Client: The target is phage gp6-like head-tail connector protein: MSVISMAQARAHLRDPDDDDDYLQLLIEAAEHSAVNYLNRLVYADAQSMADAVAAGMAGEQPMLSNAPFKSACLLILGHLYANREDVVTGTIATELPRGSQALLTPYRVGWGV

The starting antibody Fv, numbered sequentially along each chain, is: VH: QVQLQESGPGLVKPSETLSLTCTVSGFSVSSYNKHWVRQAPGKGLEWLGVIRSSGKPEYNTPFTSRLTISVDTSKNQFSLKLSSVTAADTAVYYCARELHQALDHWGQGTLVTVSS VL: EIVLTQSPDFQSVTPKEKVTITCRASQSVLRFLHWYQQKPDQSPKLLIKHASVLESGIPSRFSGSGSGTDFTLTINSLEAEDAATYYCQQSFYSPLTFGQGTKLEIK

Here is the predicted structure of the unmutated complex.
Amino acid sequence: MSVISMAQARAHLRDPDDDDDYLQLLIEAAEHSAVNYLNRLVYADAQSMADAVAAGMAGEQPMLSNAPFKSACLLILGHLYANREDVVTGTIATELPRGSQALLTPYRVGWGV
Amino acid sequence: QVQLQESGPGLVKPSETLSLTCTVSGFSVSSYNKHWVRQAPGKGLEWLGVIRSSGKPEYNTPFTSRLTISVDTSKNQFSLKLSSVTAADTAVYYCARELHQALDHWGQGTLVTVSS
Amino acid sequence: EIVLTQSPDFQSVTPKEKVTITCRASQSVLRFLHWYQQKPDQSPKLLIKHASVLESGIPSRFSGSGSGTDFTLTINSLEAEDAATYYCQQSFYSPLTFGQGTKLEIK
Repeated sequence: MSVISMAQARAHLRDPDDDDDYLQLLIEAAEHSAVNYLNRLVYADAQSMADAVAAGMAGEQPMLSNAPFKSACLLILGHLYANREDVVTGTIATELPRGSQALLTPYRVGWGV
Repeated sequence: QVQLQESGPGLVKPSETLSLTCTVSGFSVSSYNKHWVRQAPGKGLEWLGVIRSSGKPEYNTPFTSRLTISVDTSKNQFSLKLSSVTAADTAVYYCARELHQALDHWGQGTLVTVSS
Repeated sequence: EIVLTQSPDFQSVTPKEKVTITCRASQSVLRFLHWYQQKPDQSPKLLIKHASVLESGIPSRFSGSGSGTDFTLTINSLEAEDAATYYCQQSFYSPLTFGQGTKLEIK
């Protein structure tokens, strides 16, 4: 589930000439990286979270998307895009820009165990 | 337009170093991530490593001690050296270019046989 | 390391039939999953990138779908020239890994 729109992504990246398919791939990687750092699933709205909870798919501590989460996703996206010819396969999931960590840390769960 | 071509000796003795060169055209060798992939006869594809546009290499775990990938910008080439080879290193070796995470162009491949 | 498991390993097919090949990843690779075709004695050729995007010059009878762990390559009306081995490959985690391959033969 995507919480960053293509319009938001293009505005943040200053409307690059890459096609939407590649940019959408990077958006998904940015959101995934943020979710992994939080160690909890994030939902765009209350209905989608409620449906996931009812289906047993939401884990123990789901959360709704918020401005810090969206901002962190945009920072990660910008990092991935700026380094796209140097993106290290396998570090997309684990290597976060420092500003994004600061935005996500207050919402992180399970981190110390 | 975009082309990659492997070259090098087809026969290498055990314990020696396998050395291959990929000559590229249609793009600068200092651009894009560039990969080496091999395929043993009758087997699947095995990723060996990459050298990034920055010049930084990354190697698959089994090869970290034996594999070197490097770039020669003056010849528009990148190369592979695999030391201490055995019969298990007999394979077709491919060079390939990465665009947007996919290997969009491949060389024709060159068979290297490791034999006494 | 991400293991990609293809199914089936081998399939003998009749021209004009619909063919489906699956690739399952041991953990999510999002849409960083690509499909290659390798004809006998040839190098691999990129068919589909990012799970579902057809590479330029590839016939429209090829399509891909999936996300996360489960991916499918479909050949909607098989041609004789499609006899080849097909590989999936993920690029989300290092090292890059390939599936074991699916060999298609024409009856």

Consultant: Every structure and binding outcome discussed here is computed, not measured.

Client: After light R31K/Y93V, does the antibody bind more or less avidly?

Consultant: Far less avidly, the predictions suggest. Light Arg31 in CDR-L1 forms salt bridges with target Asp21 and Glu28 and rests against Leu25, while light Tyr93 in CDR-L3 only grazes target Gly90. The mutant has no reliable pose, but lysine may be unable to span both acids.

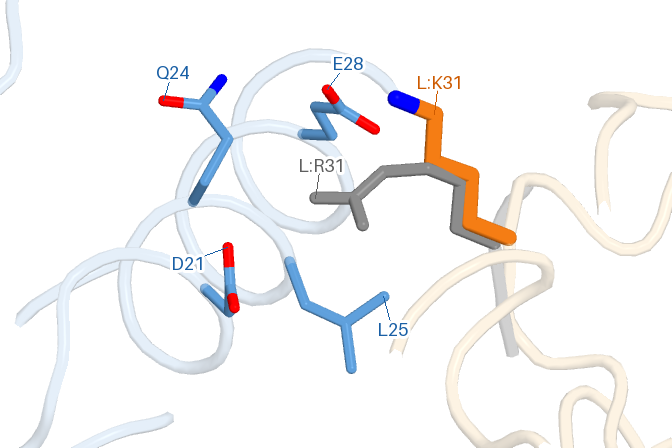
Light R31K is shown near target Asp21, Leu25 and Glu28, with the old side chain gray, the new one orange and target residues blue. The close-ups each come from a single predicted structure, whose polar contacts are dashed; the text goes by what most predictions agree on, which may be fewer bonds.

Client: Does it bind better with light R31K/Y93W?

Consultant: No, it is predicted to bind far worse, again with no dependable placement. Small and large replacements for light Tyr93 fare alike, which casts suspicion on the shared lysine without isolating it.

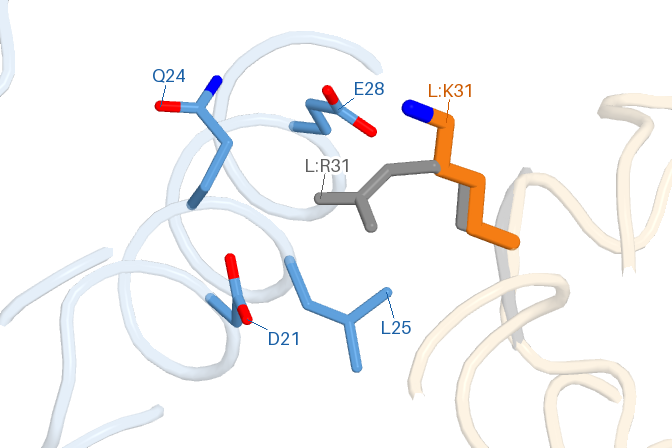
Light R31K in this design is shown with target Asp21, Gln24, Leu25 and Glu28.

Client: Does heavy H100M retain less affinity than the incumbent, our best design so far?

Consultant: Yes, far less, by prediction. Heavy His100 in CDR-H3 hydrogen-bonds to target Asp18 and lies against Tyr22. Methionine's contacts are uncertain, but its side chain cannot donate that bond.

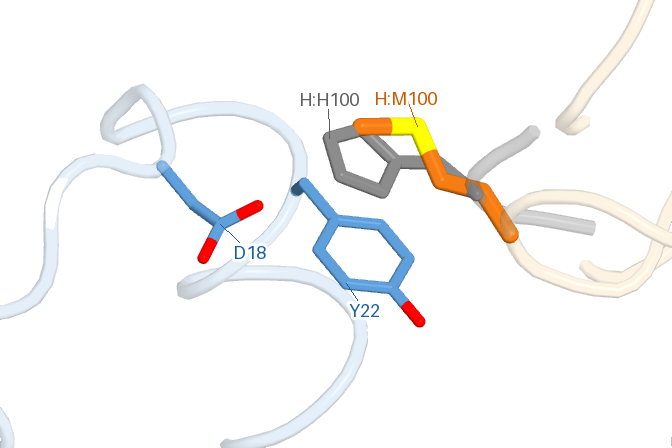
Heavy H100M is shown beside target Asp18 and Tyr22.

Client: Is binding more or less avid after light F32V/L96I?

Consultant: Much less avid, as modelled. Light Phe32 in CDR-L1 covers target Leu25, Ala29 and Ile92, and light Leu96 in CDR-L3 meets target Thr89. Valine may leave the hydrophobic patch underfilled, though paired mutations and an unresolved pose leave the cause open.

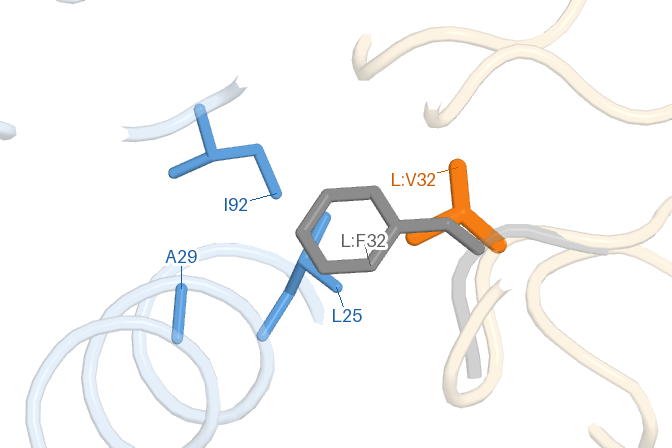
Light F32V is shown with target Leu25, Ala29 and Ile92.

Client: Does heavy N33H with light H50R bind better?

Consultant: No, predicted binding is worse. Heavy Asn33 in CDR-H1 hydrogen-bonds to the backbone of target Glu85. Light His50 in CDR-L2 bonds to target Asp21 and touches Leu25. Either larger replacement might disturb those bonds, but no trustworthy pose shows how.

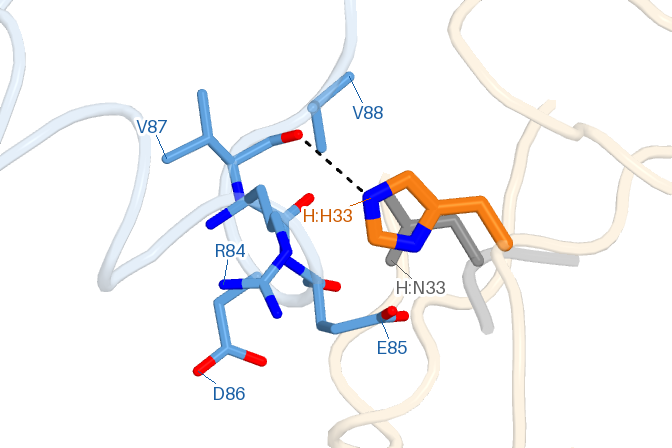
Heavy N33H is shown along the target loop from Arg84 to Val88.

Client: Does light L30T/H50K retain less affinity than the incumbent?

Consultant: Yes, much less is expected, and its placement is unclear. Light Leu30 in CDR-L1 sits against target Ala29 and His32, where threonine would offer less nonpolar surface. Lysine would also lack the ring that light His50 presents to target Asp21 and Leu25. Either loss could matter.

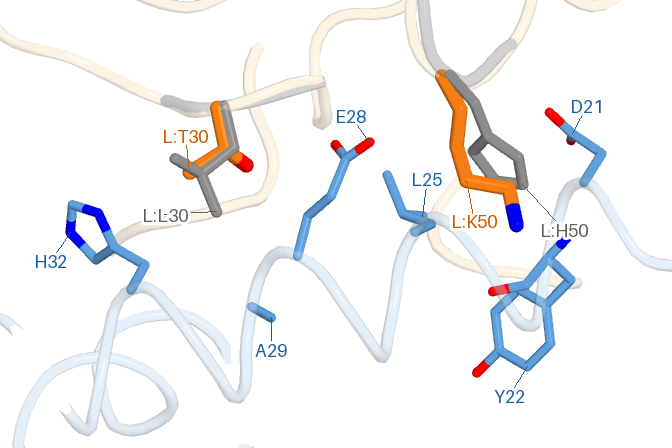
Light L30T/H50K is overlaid on the incumbent's pose near target Asp21, Leu25, Ala29 and His32.

Client: After heavy R52D with light S91T, is binding more or less avid?

Consultant: Less avid, the modelling suggests, with no settled pose. Heavy Arg52 in CDR-H2 lies against target Asp86 and Val88, while light Ser91 in CDR-L3 just brushes target Thr89. The new aspartate may repel the target's acidic loop.

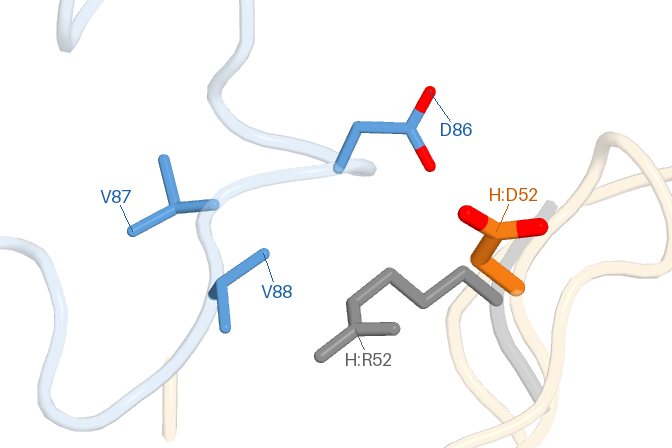
Heavy R52D is overlaid on the incumbent's pose beside target Asp86, Val87 and Val88.

Client: Does heavy R52E alone bind better?

Consultant: No, worse, according to the prediction. Its contacts cannot be assigned, but another acid faring poorly here supports the idea of repulsion by target Asp86.

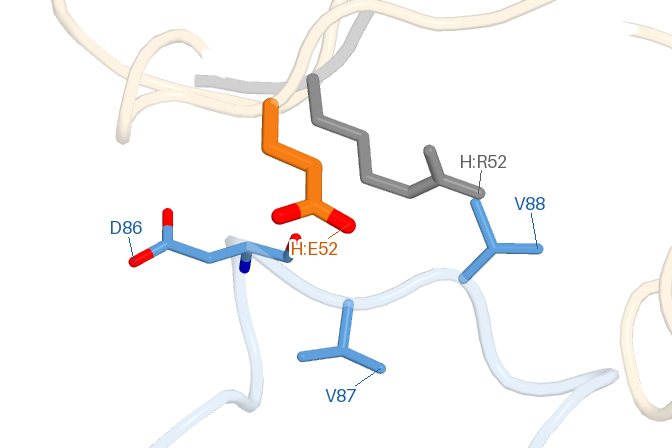
Heavy R52E is shown with target Asp86, Val87 and Val88.

Client: Does light H50R alone retain less affinity than the incumbent?

Consultant: Yes, computed affinity falls, and the pose is uncertain. Positive charge near target Asp21 is apparently not enough. Together with the lysine design, this suggests that histidine's compact ring fits better than a long basic chain.

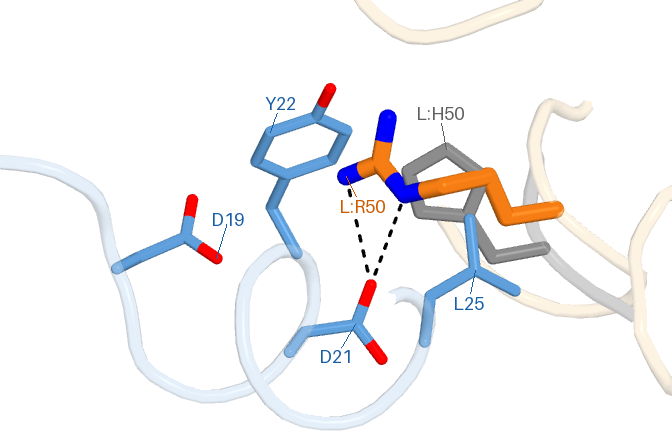
Light H50R is shown among target Asp19, Asp21, Tyr22 and Leu25.

Client: Does heavy H100V bind more or less avidly?

Consultant: Far less avidly in the predictions, with no convincing pose. Like methionine, valine has no side-chain donor for target Asp18, so hydrophobicity alone seems a poor substitute. The starting design remains the incumbent.

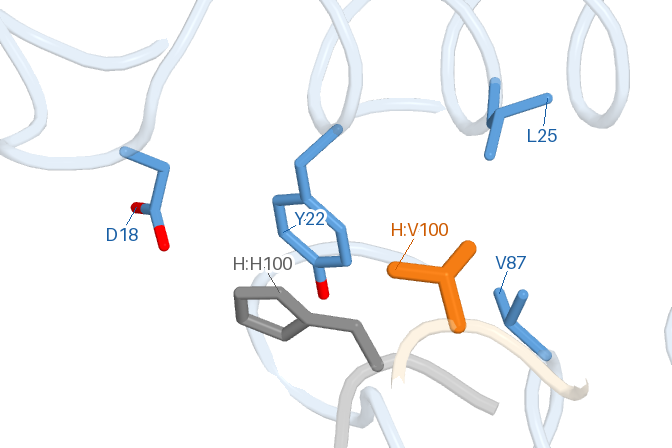
Heavy H100V is shown with target Asp18, Tyr22, Leu25 and Val87.

Client: Does the antibody bind better with heavy R52N/L99Y?

Consultant: Yes, it is predicted to bind better, and this becomes the incumbent. Heavy Asn52 gives up arginine's contact with target Val88 but stays against Asp86 and hydrogen-bonds to its backbone. Neighbouring heavy Ser53 gains bonds to target Asp86 and the Glu85 backbone, so a short neutral amide may let the loops pair more closely.

Neither leucine nor tyrosine at heavy 99 in CDR-H3 touches the target steadily. Heavy His100 gains packing against target Asp18, while light Phe92 loses target Ile92. Neither mutation can be credited alone.

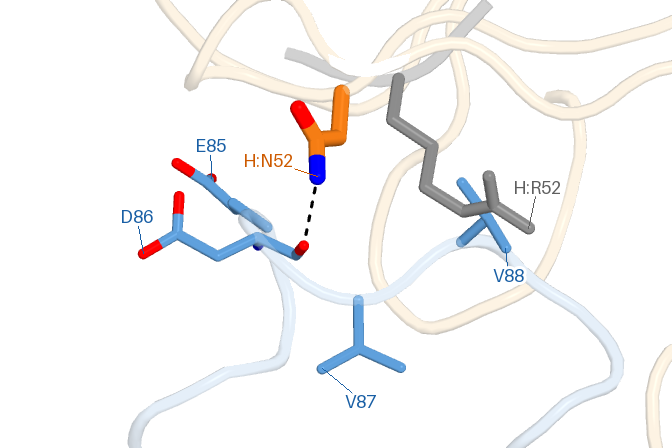
Heavy R52N is shown along target Glu85, Asp86, Val87 and Val88.

Client: Does adding heavy S53N leave less affinity than the new incumbent has?

Consultant: Yes, modelled affinity drops. Heavy Ser53's hydrogen bonds to target Glu85 and Asp86 give way to simple packing against Glu85, perhaps because asparagine is too bulky. Light Phe92 and Tyr93 pick up target Ile92 and Ala93 respectively, but light Val53 loses target Asp21.

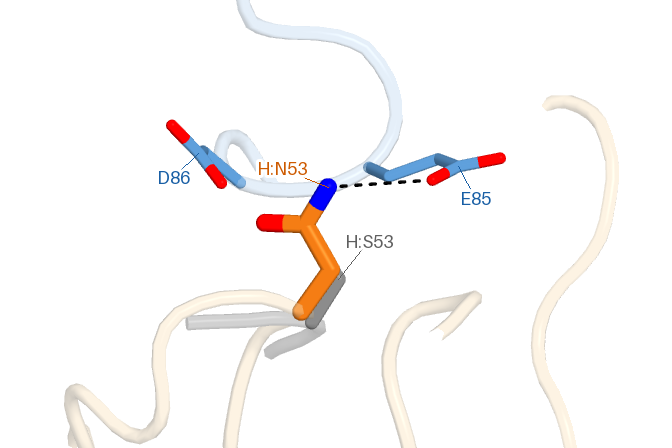
Heavy S53N is shown beside target Glu85 and Asp86.

Client: After heavy Q101A, is binding more or less avid?

Consultant: More avid, by prediction, so the mutation joins the incumbent. Heavy Gln101 in CDR-H3 only skims target Tyr22, Leu25, Thr89 and Ile92, and alanine still skims the first two. Light Leu96 gains target Val88, while light Phe92 loses target Ala93. Trimming a polar side chain with no steady partner may help its neighbours settle.

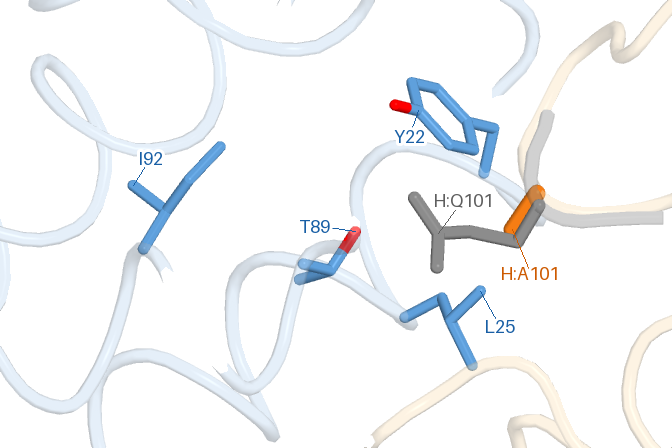
Heavy Q101A is shown among target Tyr22, Leu25, Thr89 and Ile92.

Client: Does it bind better with heavy Y99D?

Consultant: No, worse binding is expected. Heavy Tyr99 now grazes target Asp18, whereas aspartate makes no lasting contact, and heavy His100 loses its packing against that same residue. Charge repulsion or weaker support for CDR-H3 could explain it.

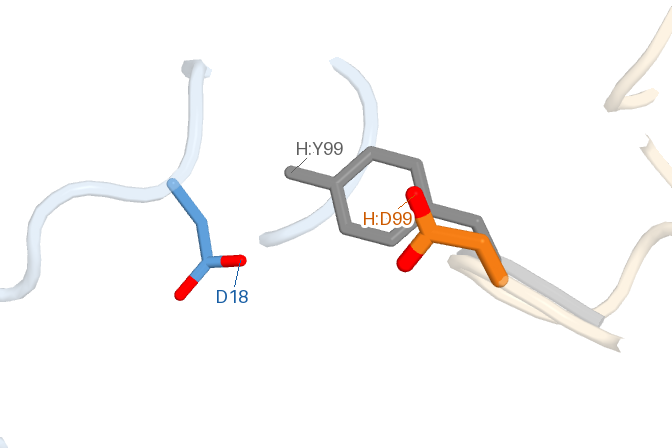
Heavy Y99D is shown near target Asp18.

Client: Does light F32Y/F92L retain less affinity than the incumbent?

Consultant: Yes, less, as computed. Light Tyr32 keeps target Leu25 and Ala29 and adds a hydrogen bond to the Leu25 backbone, but loses Thr89. In CDR-L3, light Phe92 rests on target His32 and Gly90 and shares a backbone bond with Gly90; leucine trades all that for target Ile92. Light Leu96 also loses target Val88. The new bond apparently cannot offset these losses, though the mutations' effects are not separated.

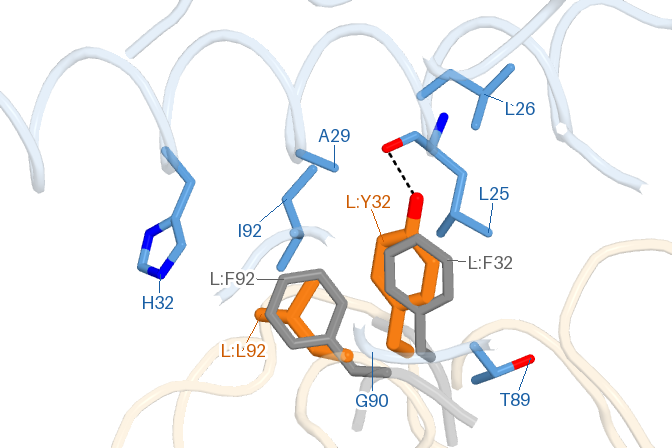
Light F32Y/F92L is shown with target Leu25, Ala29, His32, Thr89, Gly90 and Ile92.

Client: Which design comes out best overall?

Consultant: The one carrying heavy R52N/L99Y/Q101A, with the light chain unchanged. It is predicted to bind far better than the start, with moderate confidence in its interface: VH: QVQLQESGPGLVKPSETLSLTCTVSGFSVSSYNKHWVRQAPGKGLEWLGVINSSGKPEYNTPFTSRLTISVDTSKNQFSLKLSSVTAADTAVYYCAREYHAALDHWGQGTLVTVSS VL: EIVLTQSPDFQSVTPKEKVTITCRASQSVLRFLHWYQQKPDQSPKLLIKHASVLESGIPSRFSGSGSGTDFTLTINSLEAEDAATYYCQQSFYSPLTFGQGTKLEIK

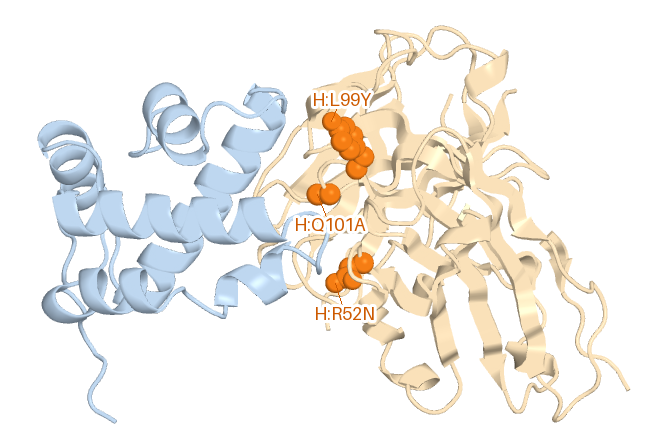
The final complex is shown with the target pale blue, the antibody pale orange and the side chains of heavy R52N/L99Y/Q101A as orange spheres.

Client: What does this target want from a binder?

Consultant: Along the target's helical face, the predictions favor light Arg31 bridging target Asp21 and Glu28, with histidines at light 50 and heavy 100 bonding to target Asp21 and Asp18 respectively. They also favor nonpolar coverage of target Leu25, Ala29, His32 and Val88 by light Leu30, Phe32, Phe92 and Leu96, although that evidence, like the arginine's, comes from paired mutations.

At the target's Glu85 and Asp86 loop, they favor short, neutral hydrogen-bonding residues: heavy Asn33, Asn52 and Ser53. Alanine suits heavy 101, and tyrosine is preferred to aspartate at heavy 99. They argue against acids at heavy 52 or 99, extra bulk at heavy 53, long basic chains at light 50, and aliphatic replacements for heavy His100.